# Changing a minibinder against a sigma-70 region 2 domain-containing protein

The target was an RNA polymerase sigma-70 region 2 domain-containing protein from Flavobacteriia.

Target sequence: MPKEETNILKQLADGNKIVIQELYTAVFPKVVSFILKNKGDRADAEDIFQKALLQLIARYKVKSFIIESSFEAYLFTVCKNLWRRELNKEKKRVTNDAVVELSREEDDMTMAALEQEKWELFQEKLNEISDNCKQLLQLFFQKTPYKKIVEKLGYSSDNVVRQRIFNCKSQLAKLIKKDPRYNDIKEL

Starting minibinder sequence: DELTPEEQKAFEKMLRKFKKAQRKGGSRGALFSVLFDFFLSNDFDFDNLSDEALEELYEAFLIAFFSP

The two are predicted to dock like this:
Amino acid sequence: MPKEETNILKQLADGNKIVIQELYTAVFPKVVSFILKNKGDRADAEDIFQKALLQLIARYKVKSFIIESSFEAYLFTVCKNLWRRELNKEKKRVTNDAVVELSREEDDMTMAALEQEKWELFQEKLNEISDNCKQLLQLFFQKTPYKKIVEKLGYSSDNVVRQRIFNCKSQLAKLIKKDPRYNDIKEL
Amino acid sequence: DELTPEEQKAFEKMLRKFKKAQRKGGSRGALFSVLFDFFLSNDFDFDNLSDEALEELYEAFLIAFFSP
């Protein structure tokens, strides 16, 4: 079944309770685990998760954007960033406790979510380009010799295949760079 | 048909990052992220790579795309 790549943010903004409940099932346990490991409790996790959803809904209403198959990872990253800001507020308020720093594990989890967003964006755009470019790039990524590509797809020469791979690569890169999500993921 | 010095340095840096991540047991996502950044940052013809470099690029894509 194809993923509902364009619908999750719209459904959240429309108040779709089924989608909200699915996100609580899929993402909230990870948020709880992260926050418990990082000097918070379940109530903190609930507050952070709700704040993250509201923030994404507000952002969507200002400027519509698409986060499809990696939305769960993206939401988790937003939750981690919000919690990191909360820890920094406590640090600045100065308690009788030692200064709290985020662990390397939380940074690794943030990087993993970003890595998944890069993968999903790439796969989405690879499926959107022309069928000919998709086939050609998939064969190239599979280490298919140009000679076999000539035979399989009926090109006239290895040089023609090489030129088309280059053009298809350029087209794919343009599609990725046009997507608003690219600005979010390239910043890291 | 050759890379600029800047492109060659970028490719070599990408390969070092990729192999380091691979040796540390890096996830598929970590390996793909290295390739993604390189793919989007550089607009050069893959055939300007040496045969050895091209083989390493193919291997990296195979791992990133087709590993479980």

All structures were computer models, and every effect on binding was predicted from them rather than measured.

## Step 1: Position 40

Changing leucine 40 to proline, in the binder's second helix, gave a far poorer predicted binder than the parent, the best design so far. Leu40 had rested against the target's Ala173, Ile176, Lys177 and Tyr182, and its backbone had formed a hydrogen bond to Lys177. The variant could not be placed reliably on the target. Proline lacks leucine's reach and cannot donate a helical hydrogen bond, so it probably disturbed both the packing and the helix. The parent was kept.

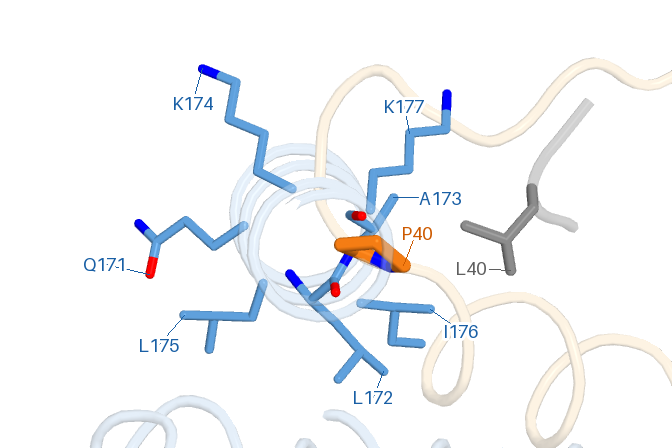
Leucine 40 to proline is overlaid on the parent's pose near target Ala173, Ile176 and Lys177, with the old side chain gray, the new one orange and target residues blue. The close-ups each come from a single predicted structure, whose polar contacts are dashed; a bond that most other predictions lack is treated as absent in the text.

## Step 2: Positions 32 and 58

Phenylalanine 32 to tyrosine and tyrosine 58 to phenylalanine together made a much poorer predicted binder, and were discarded. Phe32, in the second helix, had lain against the target's Lys118, Trp119 and Phe122. Tyr58, in the third, had contacted target Phe140 and Lys143. No dependable model of the complex emerged. An added hydroxyl may have been hard to bury at position 32, but its effect could not be separated from the removal of one at 58.

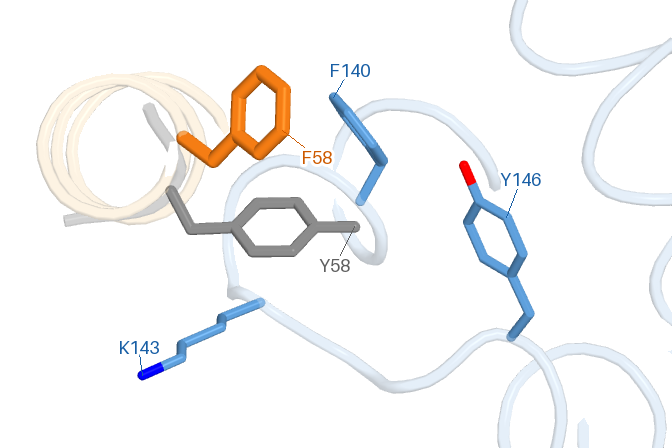
Tyrosine 58 to phenylalanine is superimposed on the parent's pose beside target Phe140, Lys143 and Tyr146.

## Step 3: Positions 30 and 64

With alanine 30 changed to asparagine and alanine 64 to phenylalanine, the design was a far poorer predicted binder, so the parent stayed. Ala30, in the second helix, had only grazed the target's Glu115, and Ala64, in the third, had made no consistent contact. The variant's position on the target was uncertain, and the old contacts did not explain why. Larger side chains may have crowded the binder's own fold.

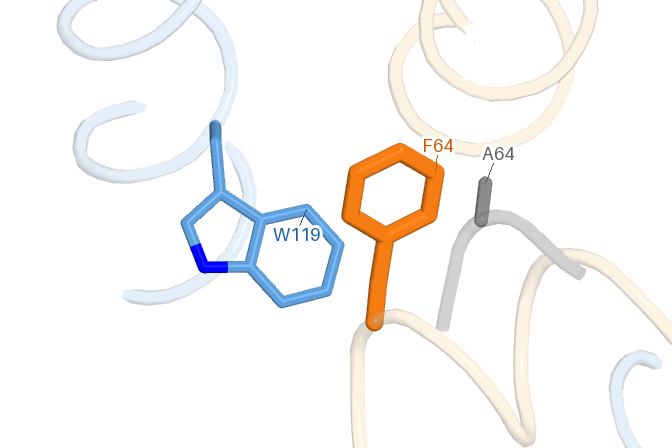
Alanine 64 to phenylalanine is laid onto the parent's pose near target Trp119.

## Step 4: Positions 33 and 62

Serine 33 to glycine, combined with leucine 62 to serine, left an about equally good predicted binder, and neither change was retained. Ser33 had touched the target's Glu115 and hydrogen-bonded to Lys118, which glycine merely brushed. In the third helix, Leu62 had covered target Gln142 and Lys143, whereas serine reached only the lysine. New contacts may have compensated: the binder's Tyr58 hydrogen-bonded to target Tyr146, its Glu59 paired with Lys143, and its Phe61 met Phe140.

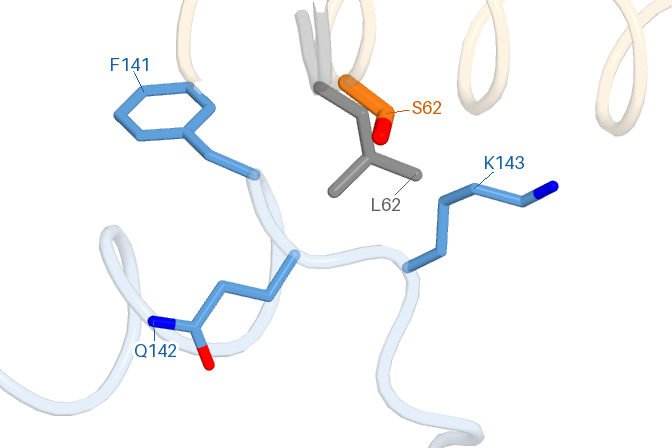
Leucine 62 to serine is shown with target Phe141, Gln142 and Lys143.

## Step 5: Position 39

Changing phenylalanine 39 to methionine produced neither a better nor a poorer predicted binder. The ring, in the second helix, had contacted the target's Phe122, Lys169 and Leu172, while methionine held only Phe122. A flexible hydrophobic side chain apparently sufficed here, but it offered no gain and the parent was kept.

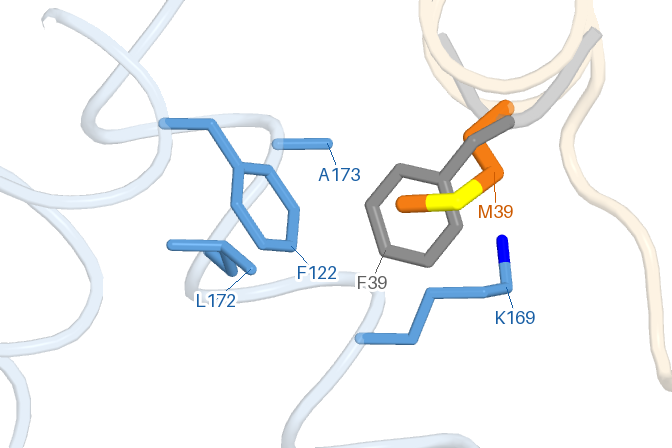
Phenylalanine 39 to methionine appears among target Phe122, Lys169, Leu172 and Ala173.

## Step 6: Position 32

Phenylalanine 32 to leucine, made alone, yielded a far poorer predicted binder and was rejected. Without the ring that had met the target's Lys118, Trp119 and Phe122, no convincing binding arrangement was found. Leucine is also hydrophobic, so this position probably needed the size and flat shape of phenylalanine against the target's aromatic rings.

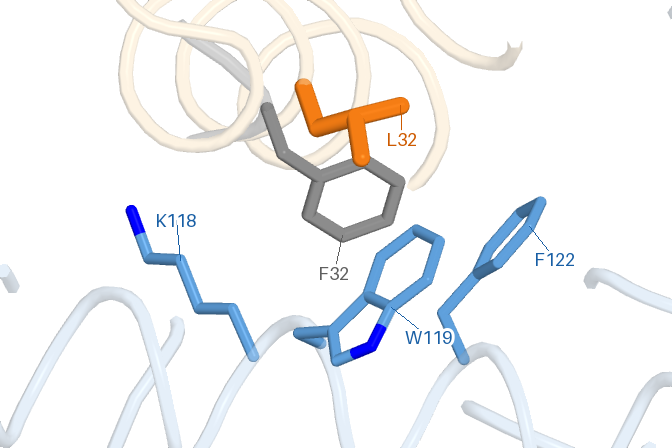
Phenylalanine 32 to leucine is drawn beside target Lys118, Trp119 and Phe122.

## Step 7: Positions 36 and 65

The variant carrying phenylalanine 36 to asparagine and phenylalanine 65 to histidine was a much poorer predicted binder. Phe36, in the second helix, had nestled among the target's Lys118, Phe122, Ile176, Tyr182 and Ile185. Phe65, in the third, had met target Trp119, Phe122 and Phe141. The new complex could not be modelled with confidence. Both changes put polar groups against a largely hydrophobic surface, so either could have been responsible, and both were dropped.

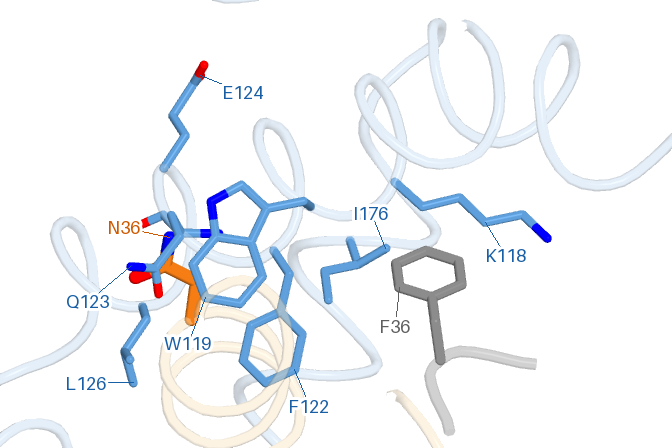
Phenylalanine 36 to asparagine is overlaid on the parent's pose near target Lys118, Phe122 and Ile176.

## Step 8: Positions 32 and 62

Changing phenylalanine 32 to arginine and leucine 62 to methionine resulted in a far poorer predicted binder, and the parent stood. The variant had no reliable placement. Position 32 was the likelier cause, since arginine brought a positive charge to the target's Lys118, Trp119 and Phe122. Methionine was a mild substitute beside target Gln142 and Lys143, although it was not tested alone.

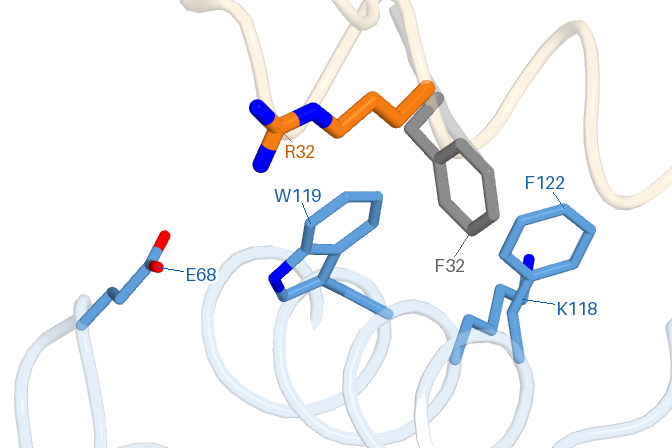
Phenylalanine 32 to arginine is shown with target Glu68, Lys118, Trp119 and Phe122.

## Step 9: Positions 40 and 46

Leucine 40 to phenylalanine and phenylalanine 46 to methionine gave a comparable predicted binder, which was not carried forward. Phe40 kept the backbone hydrogen bond to the target's Lys177 and the packing on Ala173 and Ile176, but covered Phe122 and Leu172 instead of Lys177 and Tyr182. The binder's Phe39 lost those same target residues, Phe122 and Leu172. In the loop, Met46 retained target Phe140 and exchanged Lys169 for Phe166. Hydrophobic contact seemed to have been redistributed with little net effect.

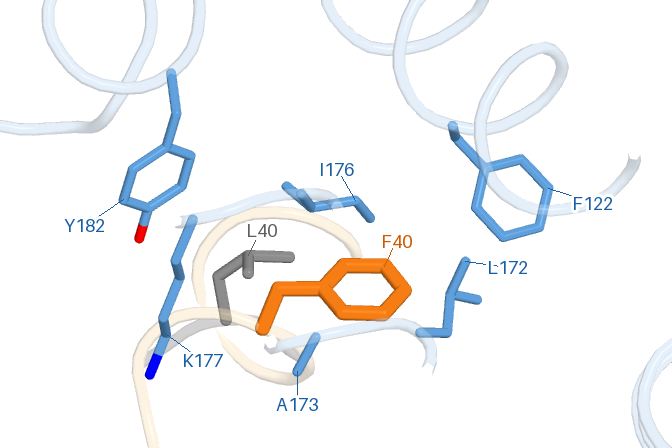
Leucine 40 to phenylalanine is shown among target Phe122, Leu172, Ala173 and Ile176.

## Step 10: Positions 32 and 39

After phenylalanine 32 was changed to glutamate and phenylalanine 39 to arginine, the design was a far poorer predicted binder and was set aside. Both rings had packed against the target's Phe122, and without them the binding geometry was unresolved. Burying charges costs favorable interactions with water, which could explain a penalty at either position.

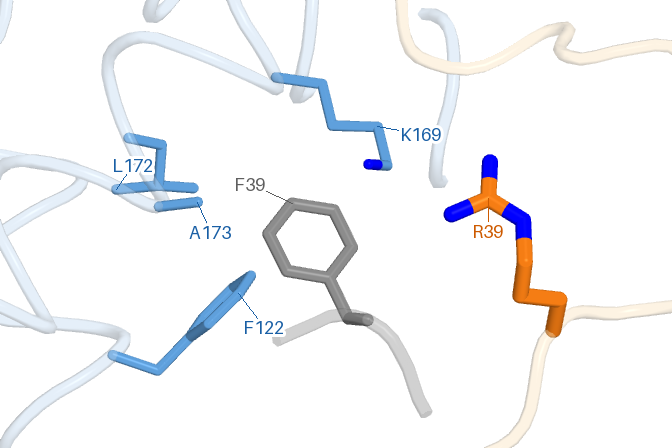
Phenylalanine 39 to arginine is superimposed on the parent's pose beside target Phe122, Lys169 and Leu172.

## Step 11: Positions 29 and 47

Glycine 29 to arginine, together with aspartate 47 to arginine, made a better predicted binder, which became the parent. Gly29, in the second helix, had scarcely reached the target's Glu115. Arginine lay along Glu115 and Trp119 and hydrogen-bonded to Gln116.

In the loop, Asp47 had formed a salt bridge with target Arg162 and a hydrogen bond to Tyr146. Arg47 instead hydrogen-bonded to Gln163 and leaned on Phe166, while the binder's Tyr58 took up the bond to target Tyr146. Arginine's long stem and polar tip plausibly suited both of these mixed aromatic and polar sites, but neither change could be credited alone.

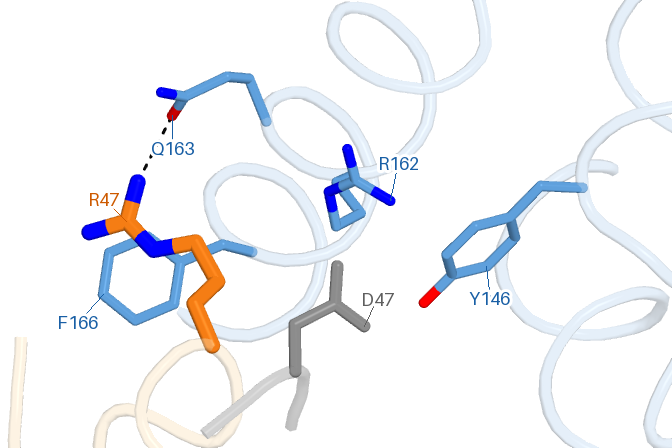
Aspartate 47 to arginine is drawn with target Tyr146, Arg162, Gln163 and Phe166.

## Step 12: Position 39

A far poorer predicted binder resulted from changing phenylalanine 39 to aspartate, and the parent was retained. The ring had spanned the target's Phe122, Lys169 and Leu172, whereas the variant had no trustworthy bound structure. Since methionine had been tolerated, the likely problem was a short, charged side chain on a hydrophobic surface, despite the nearby lysine.

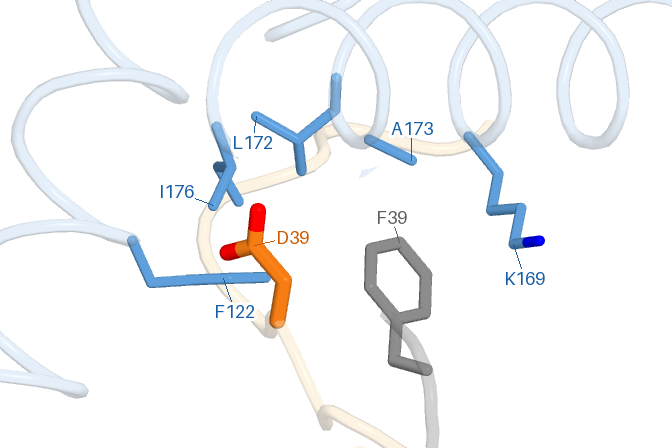
Phenylalanine 39 to aspartate is laid onto the parent's pose near target Phe122, Lys169 and Leu172.

## Step 13: Position 58

Changing tyrosine 58 to arginine gave a better predicted binder and a new parent. Tyrosine had packed against the target's Phe140 and Lys143 and hydrogen-bonded to Tyr146. Arginine packed against all of these and hydrogen-bonded to the backbone of Phe140 and Thr144. Nearby, the binder's Leu54 gained contact with target Phe140 as its Phe61 lost it. The benefit probably came from arginine donating hydrogen bonds to backbone carbonyls while its stem preserved the packing.

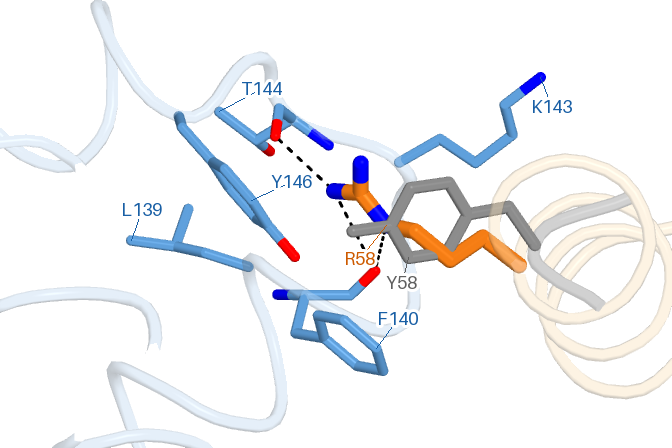
Tyrosine 58 to arginine appears beside target Phe140, Lys143, Thr144 and Tyr146.

## Step 14: Position 59

With glutamate 59 changed to lysine, the design was much the same as a predicted binder, and the parent stayed. This third-helix residue lost its salt bridge to the target's Lys143 but still lay against it. Elsewhere, the binder's Asp51 and the backbone of its Leu49 engaged target Arg162. Either the original bridge contributed little or these contacts offset its loss.

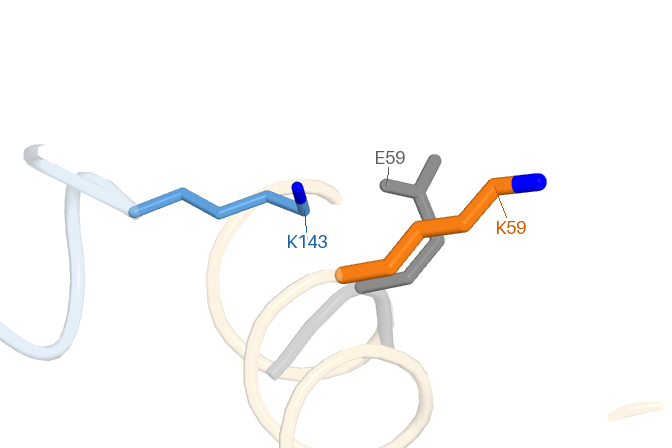
Glutamate 59 to lysine is shown next to target Lys143.

## Step 15: Positions 28 and 59

Arginine 28 to lysine and glutamate 59 to aspartate left a similar predicted binder, so neither was adopted. Asp59 preserved the salt bridge to the target's Lys143. Arg28, in the second helix, had paired with target Glu68, but lysine found no steady partner, and the binder's Arg29 also lost a bridge to Glu68. Those ion pairs appeared dispensable, although binder Asp51 meeting target Arg162, and binder Phe66 meeting Phe141, may have compensated.

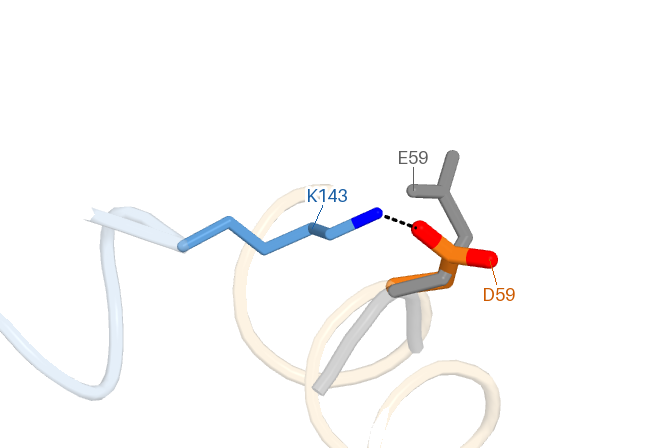
Glutamate 59 to aspartate is drawn beside target Lys143.

## Step 16: Positions 28 and 29

Changing arginine 28 to valine and arginine 29 to glutamate produced a poorer predicted binder, which was discarded. Val28 touched the target's Trp119. Glu29 still lay against target Glu115 and Trp119, and touched Gln116 without the former hydrogen bond. The salt bridges to target Glu68 disappeared, but they had also done so in step 15 without a net penalty. The missing hydrogen bond or repulsion from Glu115 was therefore a likelier cause, though valine's part was not isolated.

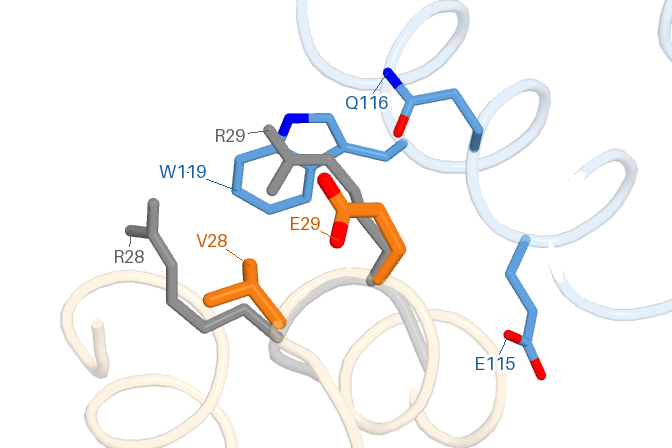
Arginine 29 to glutamate and arginine 28 to valine are shown near target Glu115, Gln116 and Trp119, with the parent overlaid on the new pose.

## Step 17: Positions 39 and 65

The combination of phenylalanine 39 to tyrosine and phenylalanine 65 to methionine was a better predicted binder and replaced the parent. Tyr39 stayed against the target's Phe122 and Lys169, traded Leu172 for Ala173, and added a hydrogen bond to the backbone of Lys169. Met65 preserved the packing on target Trp119, Phe122 and Phe141, and the binder's Phe66 now reached Phe141 too. A ring with a satisfied hydroxyl may have helped, as may methionine's flexibility, but their shares were unknown.

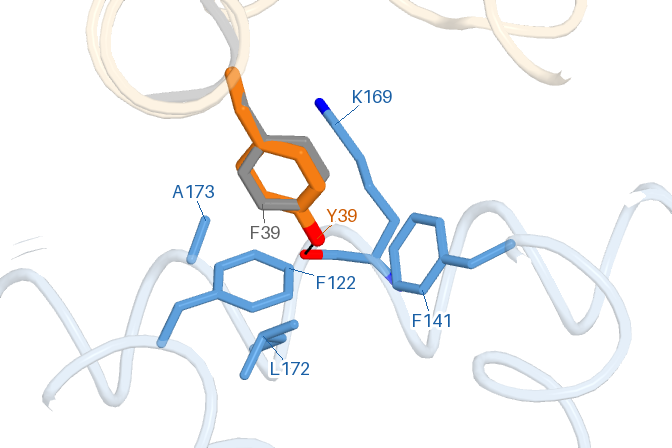
Phenylalanine 39 to tyrosine appears among target Phe122, Lys169, Leu172 and Ala173.

## Step 18: Positions 32 and 59

Phenylalanine 32 to serine, with glutamate 59 to leucine, gave a far poorer predicted binder, and the parent was kept. No credible complex was obtained. Serine was probably too small and polar to cover the target's Trp119 and Phe122. Leucine could not form a salt bridge with target Lys143, but that loss had been tolerated in step 14, which pointed toward position 32.

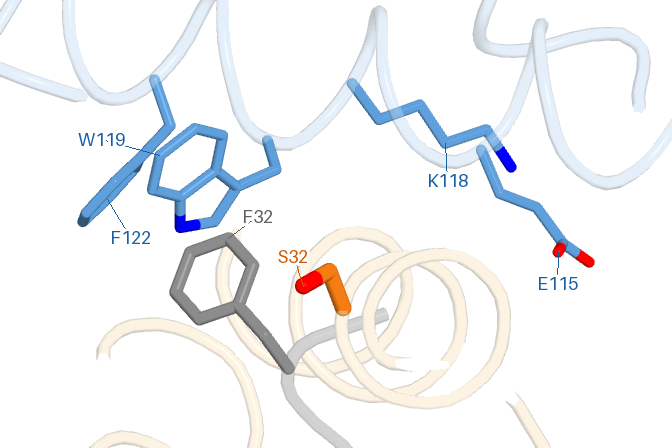
Phenylalanine 32 to serine is shown with target Glu115, Lys118, Trp119 and Phe122.

## The resulting design

The best design came from step 17 and carried Arg29, Tyr39, Arg47, Arg58 and Met65. It was a far better predicted binder than the starting design, with a confidently modelled interface.

Final sequence: DELTPEEQKAFEKMLRKFKKAQRKGGSRRALFSVLFDFYLSNDFDFRNLSDEALEELREAFLIAMFSP

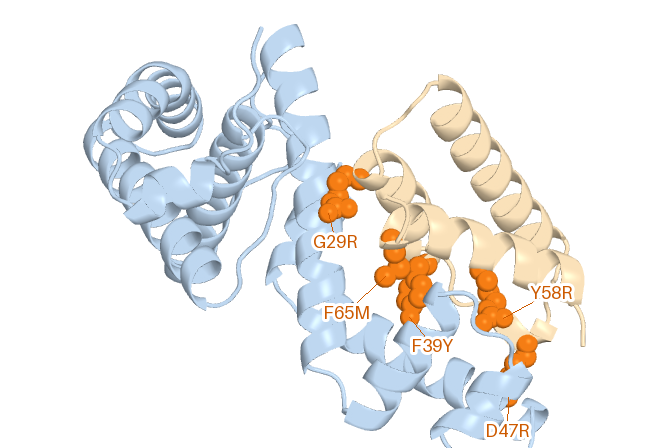
The final complex shows the target in pale blue and the binder in pale orange, with side chains that differ from the start as orange spheres.

## What the predictions favored

The predictions favored a hydrophobic core of binder residues 32, 36, 39, 40 and 65, covering the target's Trp119, Phe122, Phe141 and Ile176. Position 32 appeared strictest: every variant lacking its phenylalanine was a far poorer predicted binder, although only leucine was tested alone. Phe36 was retained throughout. Position 39 accepted phenylalanine, methionine or tyrosine, and in paired changes 40 accepted phenylalanine and 65 methionine.

Around this core, the models favored long side chains that could both pack and donate hydrogen bonds. The clearest case was the binder's Arg58, reaching the backbone of target Phe140 and Thr144. Binder Arg29, near target Glu115 and Gln116, and Arg47, near Gln163 and Phe166, were supported as a pair. Binder positions 33, 46, 59 and 62 seemed more forgiving.

The predictions argued against charged or small polar residues in the core, proline at binder position 40, and, less conclusively, an acid at 29 or added bulk at 30 and 64.